The target is a universal stress protein from Auritidibacter: MTILVGYKPSAESRAALRTALQIAERSGENVVVLNAGPGGEHRTSSSMTEETRRELNSILAASSATTEFREYARGNTTMDEFKTVAAEIRPSMIVIGIRHRSGFGRLMMGSVGDQILQEMHEPVLAVKATQDQDLTSPDATPEITGDADPKQVES

The starting design was a 79-residue minibinder: MIVVELEMKSKGGTTVNFELFAKDEEEFIKFSKTLLKDLKEIYEVYDATSAKIEDYEAPDDEDEEVVKKFKKAFEELLK

Backbone model:
């Protein structure tokens, strides 16, 4: 069985990834990490850089789980890529990071996380770190509260 | 869709919230039993958390029955 992790360079995505890896280490499932966006000249805060790719690889290397990173920047929407990958790998669940979500009934227009919850058929584990979720990890820094820029959690 | 929110504490002391989503009751119960067992081994569980079922298309009696089942199972997990 395979766990699909939606990943962008954010504290929430790192928390979600670490949780997925810990689960996979116990369950013996494989982990596929997906970063996808329009790509080309249209980089966003959700796009990987050399630095964030190195950070991701370090996290993956520290886990005993079998992992694969997939990065797509080929003009498709993030949701198109999630649907394509899910149809291929048939994951048992999707794991994503989310920020400051109100309780149940969680449909927020325009965010990739909300689209995954609304449009994907697989069970979803959403991980919300409210404070120092990644402080026990050397690779992550929690996002500063207050006037934080939403662009850091771009779809 | 069924949604359950869990609040747990990481080993580093940070409060962590999880939201579990599944399309129907049968899938959710199977999914959550295995997942909660794994999450309990990874995180400290010391605060009461709420479990609610939200199904935008479900009949009222269906929601109530599923909530009762899950709440019982979840409360046993937290003991």
């Amino acid at each position: 069985m395979t766990i699909l992790v939606g990943y962008k360079p954010s504290a929430e995505s790192r928390a979600a990834l670490r949780t997925a890896l810990q689960i996979a280490e116990r369950s013996g499932e494989n982990v596929v990490v997906l970063n996808a966006g329009p790509g080309g000249e249209h980089r966003t805060s959700s796009s990987m850089t050399e630095e964030t790719r190195r950070e991701l690889n370090s996290i993956l290397a520290a886990s005993s789980a079998t992992t694969e990173f997939r990065e797509y920047a080929r003009g498709n929407t993030t949701m198109d890529e999630f649907k394509t990958v899910a149809a291929e790998i048939r994951p048992s669940m999707i794991v994503i990071g989310i920020r400051h979500r109100s309780g149940f009934g969680r449909l927020m227009m325009g965010s990739v996380g909300d689209q995954i919850l609304q449009e994907m058929h697989e069970p979803v584990l959403a991980v919300k770190a409210t404070q120092d979720q990644d402080l026990t990890s050397p690779d992550a820094t929690p996002e500063i509260t207050g006037d934080a820029d939403p662009k850091q959690v771009e779809s | 869709m069924i949604v359950v929110e869990l609040e747990m504490k990481s080993k580093g002391g940070t409060t962590v919230n999880f939201e579990l989503f599944a399309k129907d009751e049968e899938e959710f119960i199977k999914f959550s039993k295995t997942l909660l067992k794994d999450l309990k081994e990874i995180y400290e569980v010391y605060d009461a958390t709420s479990a609610k079922i939200e199904d935008y298309e479900a009949p009222d009696d269906e929601d109530e029955e599923v909530v009762k089942k899950f709440k019982k199972a979840f409360e046993e997990l937290l003991k």

The site combined a strand edge, a helix and nearby loops. The binder's second strand paired with the target strand V124–K128 through backbone hydrogen bonds. Its first helix lay against target M93, P123 and L125, and against the target helix bearing T19, Q22, I23 and R26.

All structures here were predicted, and every verdict on binding was computed from their interfaces rather than measured. Each trial was compared with the reference, the best design up to that point. Changes always refer to binder residues.

## Trial 1

F18L/F31S/L35F altered a hydrophobic cluster. On the second strand, F18 had touched target T19, L125 and V127. On the first helix, F31 had met target M93 and P123, and L35 target M93 and L125.

The variant ranked lower, and its position on the target was uncertain. Losing rings at 18 and 31 while adding one at 35 may have spoiled the fit.

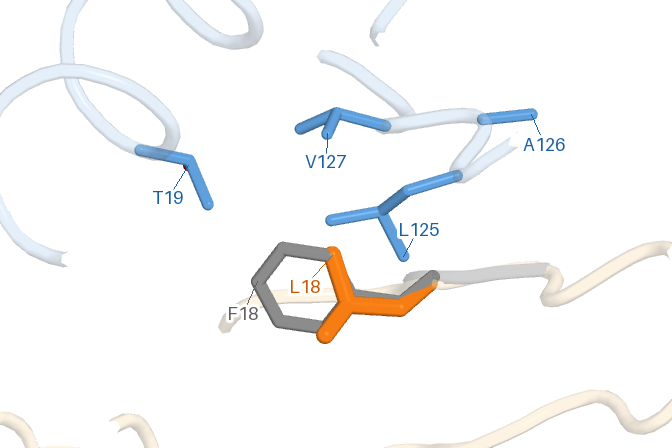
F18L near target T19, L125 and V127, with the old side chain gray, the new one orange and target residues blue. Each close-up shows one of several predicted models, with close polar atoms joined by dashes; the discussion ignores those that don't recur across predictions.

## Trial 2

Before M1Y/T14Y/F21M, binder M1 had touched target L117, and T14 target Q133. F21 had rested against target L117 and V124, with a backbone hydrogen bond to the latter.

A weaker binder was expected, and no reliable pose emerged. Flexible methionine may brace the strand pairing less well than a ring, though either new tyrosine could also be responsible.

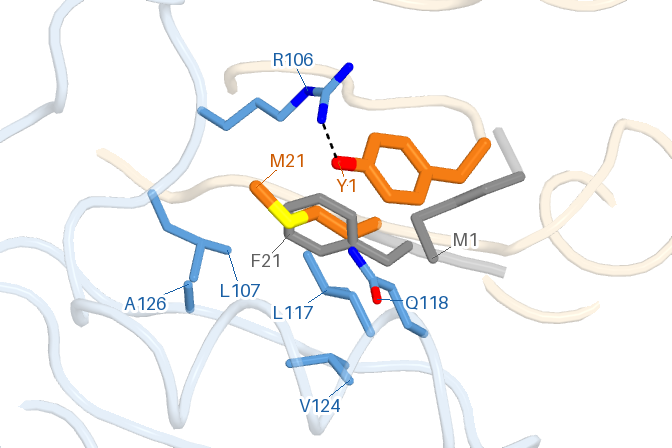
F21M and M1Y near target L117, Q118 and V124.

## Trial 3

In E5Y/T14E/D38Y, the first-strand E5 had touched target F104 and formed a salt bridge with target K128. T14 had met target Q133, and the helical D38 target I23.

The modelled interface improved, making this the reference. Y5 touched target R101, while Y38 spread across target I23, R26 and S27. A ring plausibly suits the nonpolar isoleucine better than a carboxylate, perhaps outweighing the new proximity of E14 to like-charged target D132.

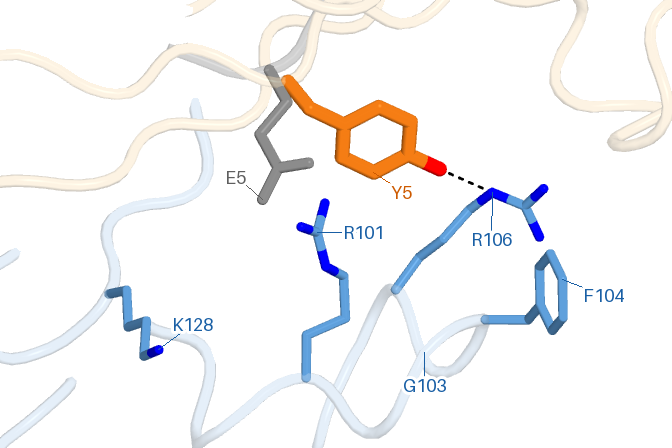
E5Y near target R101, F104 and K128.

## Trial 4

Y43R/E54R/Y56F replaced polar partners. Y43 had hydrogen-bonded to target T19. On the third strand, E54 had formed a salt bridge with target R106, and Y56 a hydrogen bond with target D114.

This design ranked lower. The binder shifted, and none of the new residues kept a lasting contact. R54 may have been repelled by the target arginine, and F56 had no hydroxyl to offer.

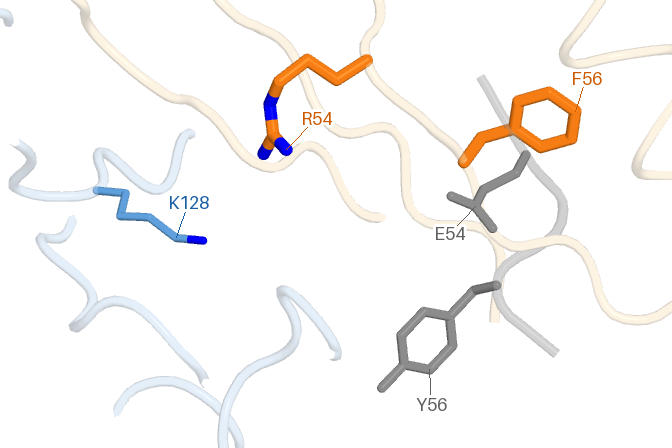
Y56F and E54R with target K128, the old binder laid onto the new pose.

## Trial 5

M1L/N17L/F21M changed both ends of the paired strand and the binder's first residue. N17 had made a backbone hydrogen bond to target K128, M1 had touched target L117, and F21 target L117 and V124.

The modelled interface deteriorated. In a shifted pose, L1 disengaged, and L17 and M21 lost their backbone bonds despite still touching the target. Weakened strand pairing is a likely explanation.

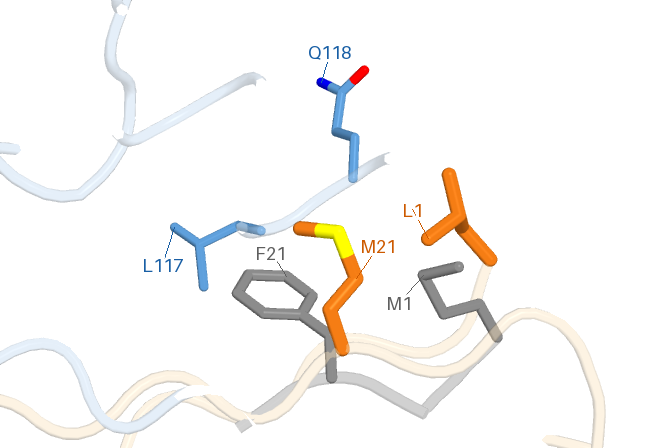
F21M and M1L near target L117 and Q118, the old binder laid onto the new pose.

## Trial 6

F21Y/E27V/E41D came next. F21 had lain against target L117 and V124. In the first helix, E27 had touched target P123, and E41 had formed a salt bridge with target R26.

The variant was expected to be a stronger binder and became the reference. The new residues kept those contacts. Binder K23 gained hydrogen bonds to the backbone of target Q118 and M120, although Y5 and E19 left target R101. Valine may suit the nonpolar proline better than glutamate, but no change was tested alone.

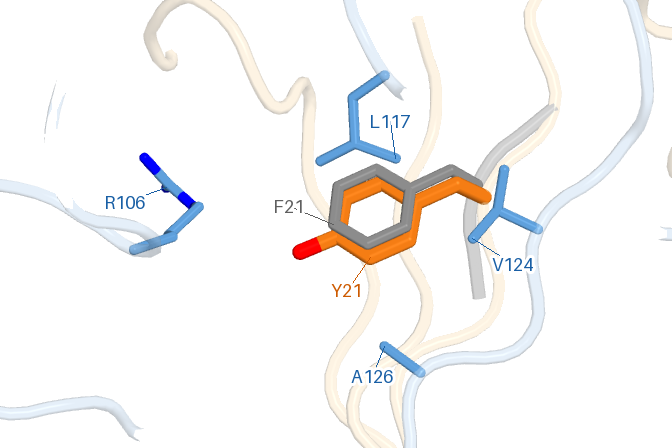
F21Y near target L117, V124 and A126.

## Trial 7

F18Y/Y46F added one hydroxyl and removed another. F18 had touched target T19, L125 and V127, while the helical Y46 had no persistent partner.

The design ranked higher and was carried forward. The pose moved: Y18 kept target L125 and V127, V27 gained target H121 and E122, and binder M1 reached target Q118. F46 remained free, and some contacts of Y21 and K23 lapsed. The benefit may have come from reseating the whole binder.

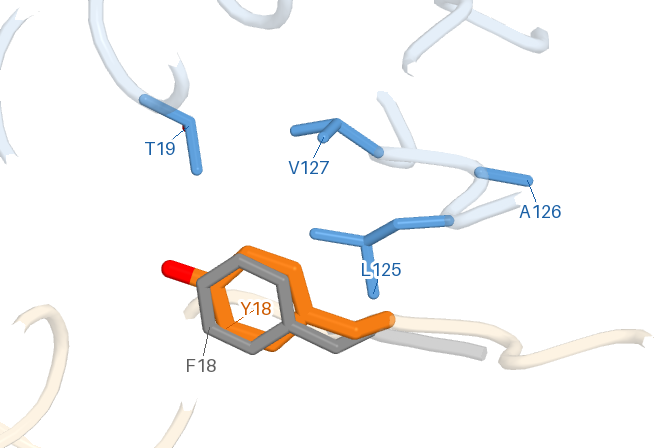
F18Y near target T19, L125 and V127.

## Trial 8

With N17W/V27I/Y38N, the residues replaced were N17, paired with target K128; V27, against target H121, E122 and P123; and Y38. That tyrosine had by then settled among target I3, I23, E29, S92 and M93, hydrogen-bonding to E29 and S92.

The modelled interface deteriorated sharply. W17 preserved the pairing, but I27 only grazed the loop and N38 only brushed target I23 and M93. Asparagine was probably too short to replace both ring and hydroxyl.

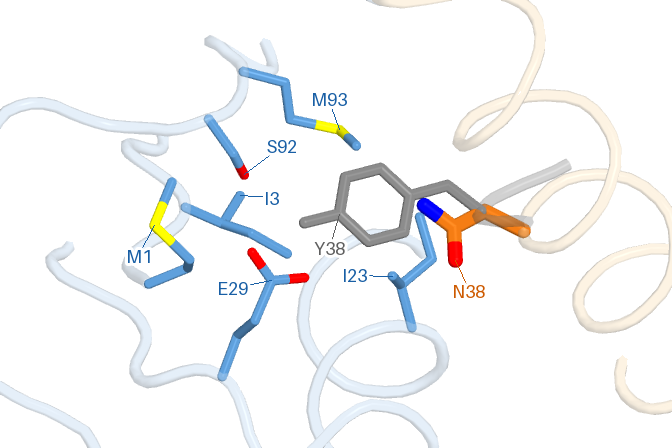
Y38N near target I3, I23, E29, S92 and M93.

## Trial 9

Y18E/T34I/E57S involved Y18, which had covered target L125 and V127, the helical T34, which had skimmed target S92, and the third-strand E57, which had no regular contact.

A much weaker binder was predicted. I34 sat more firmly against target S92, but E18 made only faint contact with the target strand, and S57 stayed free. Placing a charge over nonpolar side chains was probably costly.

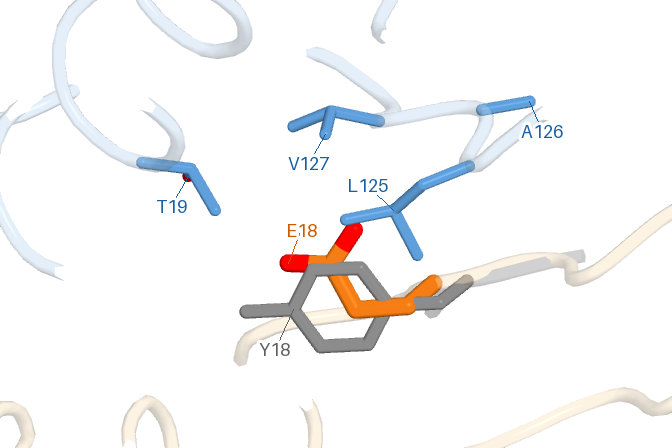
Y18E near target L125, A126 and V127.

## Trial 10

V3I/V16H enlarged two strand residues. V3 had no stable contact in the reference, and V16 had lightly touched target V127 and T130.

The variant ranked far lower. H16 leaned on target T130 and I3 stayed free, while binder M1 lost target Q118 and V27 lost target H121 and E122. The local contacts do not explain so large a drop.

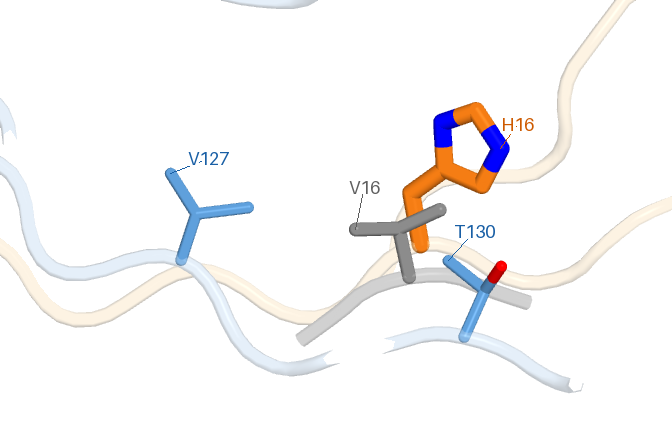
V16H near target V127 and T130.

## Trial 11

M1E/V27I/Y38M altered binder M1, which had touched target L117 and Q118; V27, on the target's H121–P123 loop; and Y38, with its hydrogen bonds to target E29 and S92.

This design was expected to bind far more weakly. E1 detached and I27 made only glancing contact. M38 retained target I23 and M93 but made no hydrogen bonds, suggesting that hydrophobic bulk alone is insufficient there. However, V27I accompanied both replacements of Y38, so their effects cannot be separated.

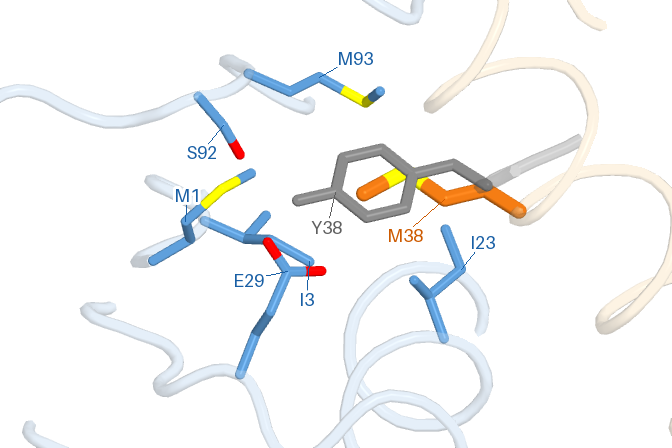
Y38M near target I23, E29, S92 and M93.

## Trial 12

Ahead of L20M/Y21H/K23Y, L20 had rested on target L125. Y21 had touched target L107, L117 and A126, and the loop residue K23 target H121.

The modelled interface deteriorated. Y23 kept its partner, but M20 only skimmed the target strand. H21 held target L117 and the backbone bond to target V124, losing the rest. Its smaller, more polar ring may cover this hydrophobic patch poorly.

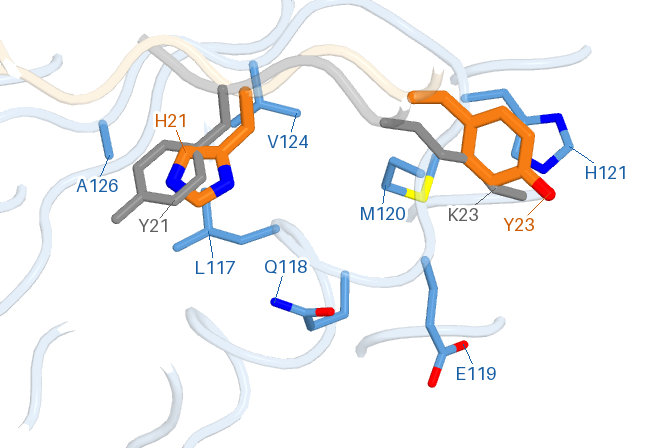
Y21H and K23Y near target L117, H121 and V124.

## Trial 13

N17E/K37D/E57T redistributed charge. N17 had paired with target K128, the helical K37 had brushed target S27, and E57 had been unengaged.

The design ranked far lower. E17 added a salt bridge to target K128, while D37 and T57 had no lasting partners. The pose shifted, and V27 lost target H121 and E122. The cause is unclear, but a new salt bridge did not guarantee a better interface.

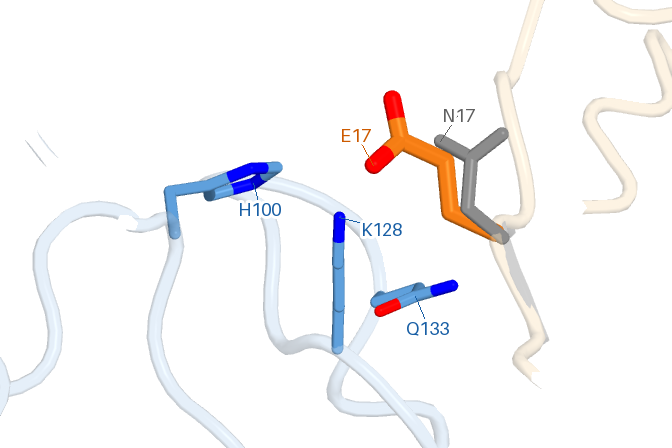
N17E near target H100, K128 and Q133.

## Trial 14

E19A/L20V shortened the central residues of the paired strand. E19 had touched target I98, formed a salt bridge with target K128 and made a backbone bond to target A126. L20 had touched target L125.

Predicted binding was much weaker, and the binder could not be placed reliably. Backbone pairing probably needs support from side chains, and both were now smaller.

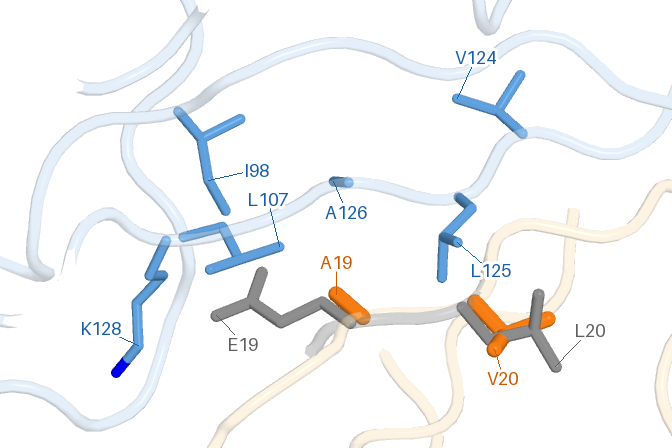
E19A and L20V near target I98, L125, A126 and K128.

## Trial 15

E19I/F31I replaced the same glutamate, partner of target I98 and K128, along with F31, which had lain against target S92 and P123.

The modelled interface deteriorated greatly, leaving no trustworthy pose. Like alanine, isoleucine cannot form the salt bridge, which suggests that the charge matters. Losing the ring at 31 could equally have contributed.

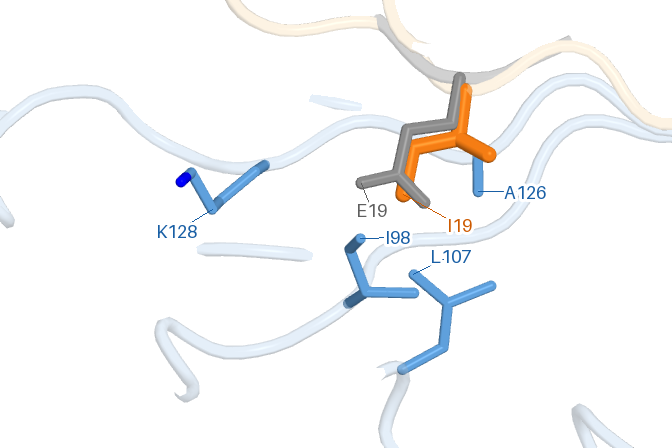
E19I near target I98, A126 and K128.

## Trial 16

In V45A/E64K, V45 had touched target Q22 and R26 from the first helix. E64, in the second helix, had no sustained target contact.

This variant ranked higher and became the reference. A45 kept only target Q22, K64 remained free, and binder E14 gained a salt bridge with target R18. Alanine favors helices and may have eased the approach, though an indirect effect of K64 is possible.

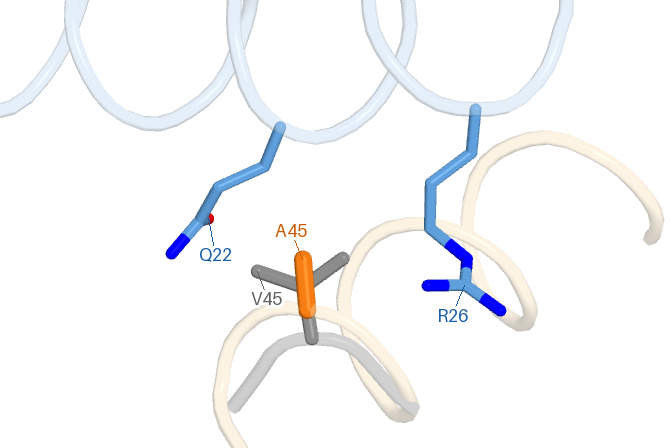
V45A near target Q22 and R26.

## Trial 17

D55G/K71A removed charges from the third strand and second helix, where neither residue had consistently met the target.

The ranking was essentially unchanged, so the reference stayed. The new residues also lay outside the interface, which probably explains the tolerance.

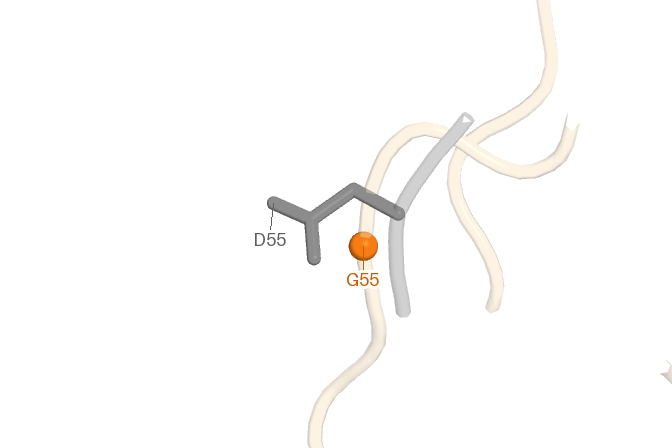
D55G, with no target residue close enough to be drawn.

## Trial 18

Y21L/L35S reduced two side chains. Y21 had touched target L117 and paired with the backbone of target V124, while L35 had met target P123.

A far weaker binder was expected, with no dependable placement. Losing both the ring and the helix's leucine probably left too little hydrophobic contact.

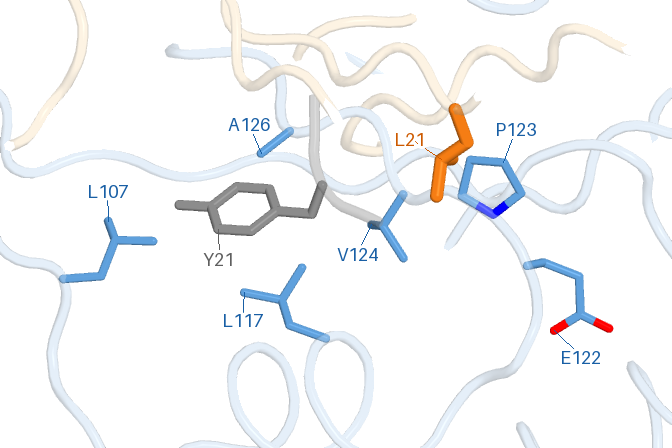
Y21L near target L117, P123 and V124, the variant laid onto the earlier design's pose.

## The resulting design

The best design came from trial 16. It carried E5Y/T14E/F18Y/F21Y/E27V/D38Y/E41D/V45A/Y46F/E64K, ranked far above the start and had a confidently predicted interface.

Its sequence was: MIVVYLEMKSKGGETVNYELYAKDEEVFIKFSKTLLKYLKDIYEAFDATSAKIEDYEAPDDEDKEVVKKFKKAFEELLK

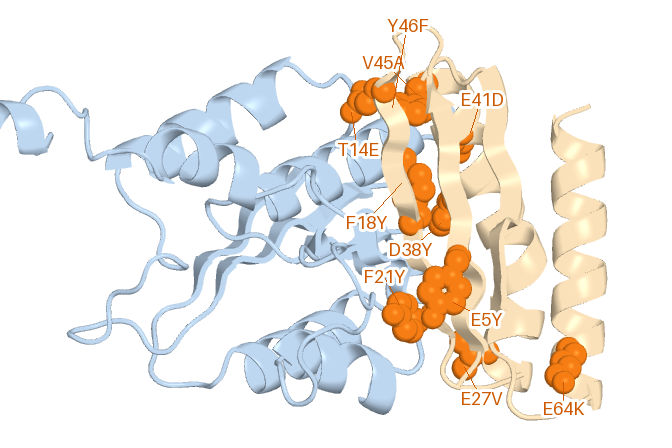
The final complex, with the target pale blue, the binder pale orange and side chains differing from the start as orange spheres.

## What this target wants

The predictions favor a binder strand paired with target V124, A126 and K128 and supported by fitting side chains. Tyrosine at 18 and leucine at 20 cover target L125, glutamate at 19 meets target K128, and tyrosine at 21 covers target L117.

Along the binder helix, they favor V27, F31 and L35 around target P123, and tyrosine at 38, whose ring meets target I23 and M93 while it hydrogen-bonds to target E29 and S92. A small residue at 45 fits beside target Q22. At the rim, binder E14 and E44 complement target R18 and R26.

They disfavor a charge at 18, an uncharged residue at 19, and smaller or nonaromatic replacements for the rings at 18, 21, 31 and 38. Since changes always came in groups, these preferences remain inferences.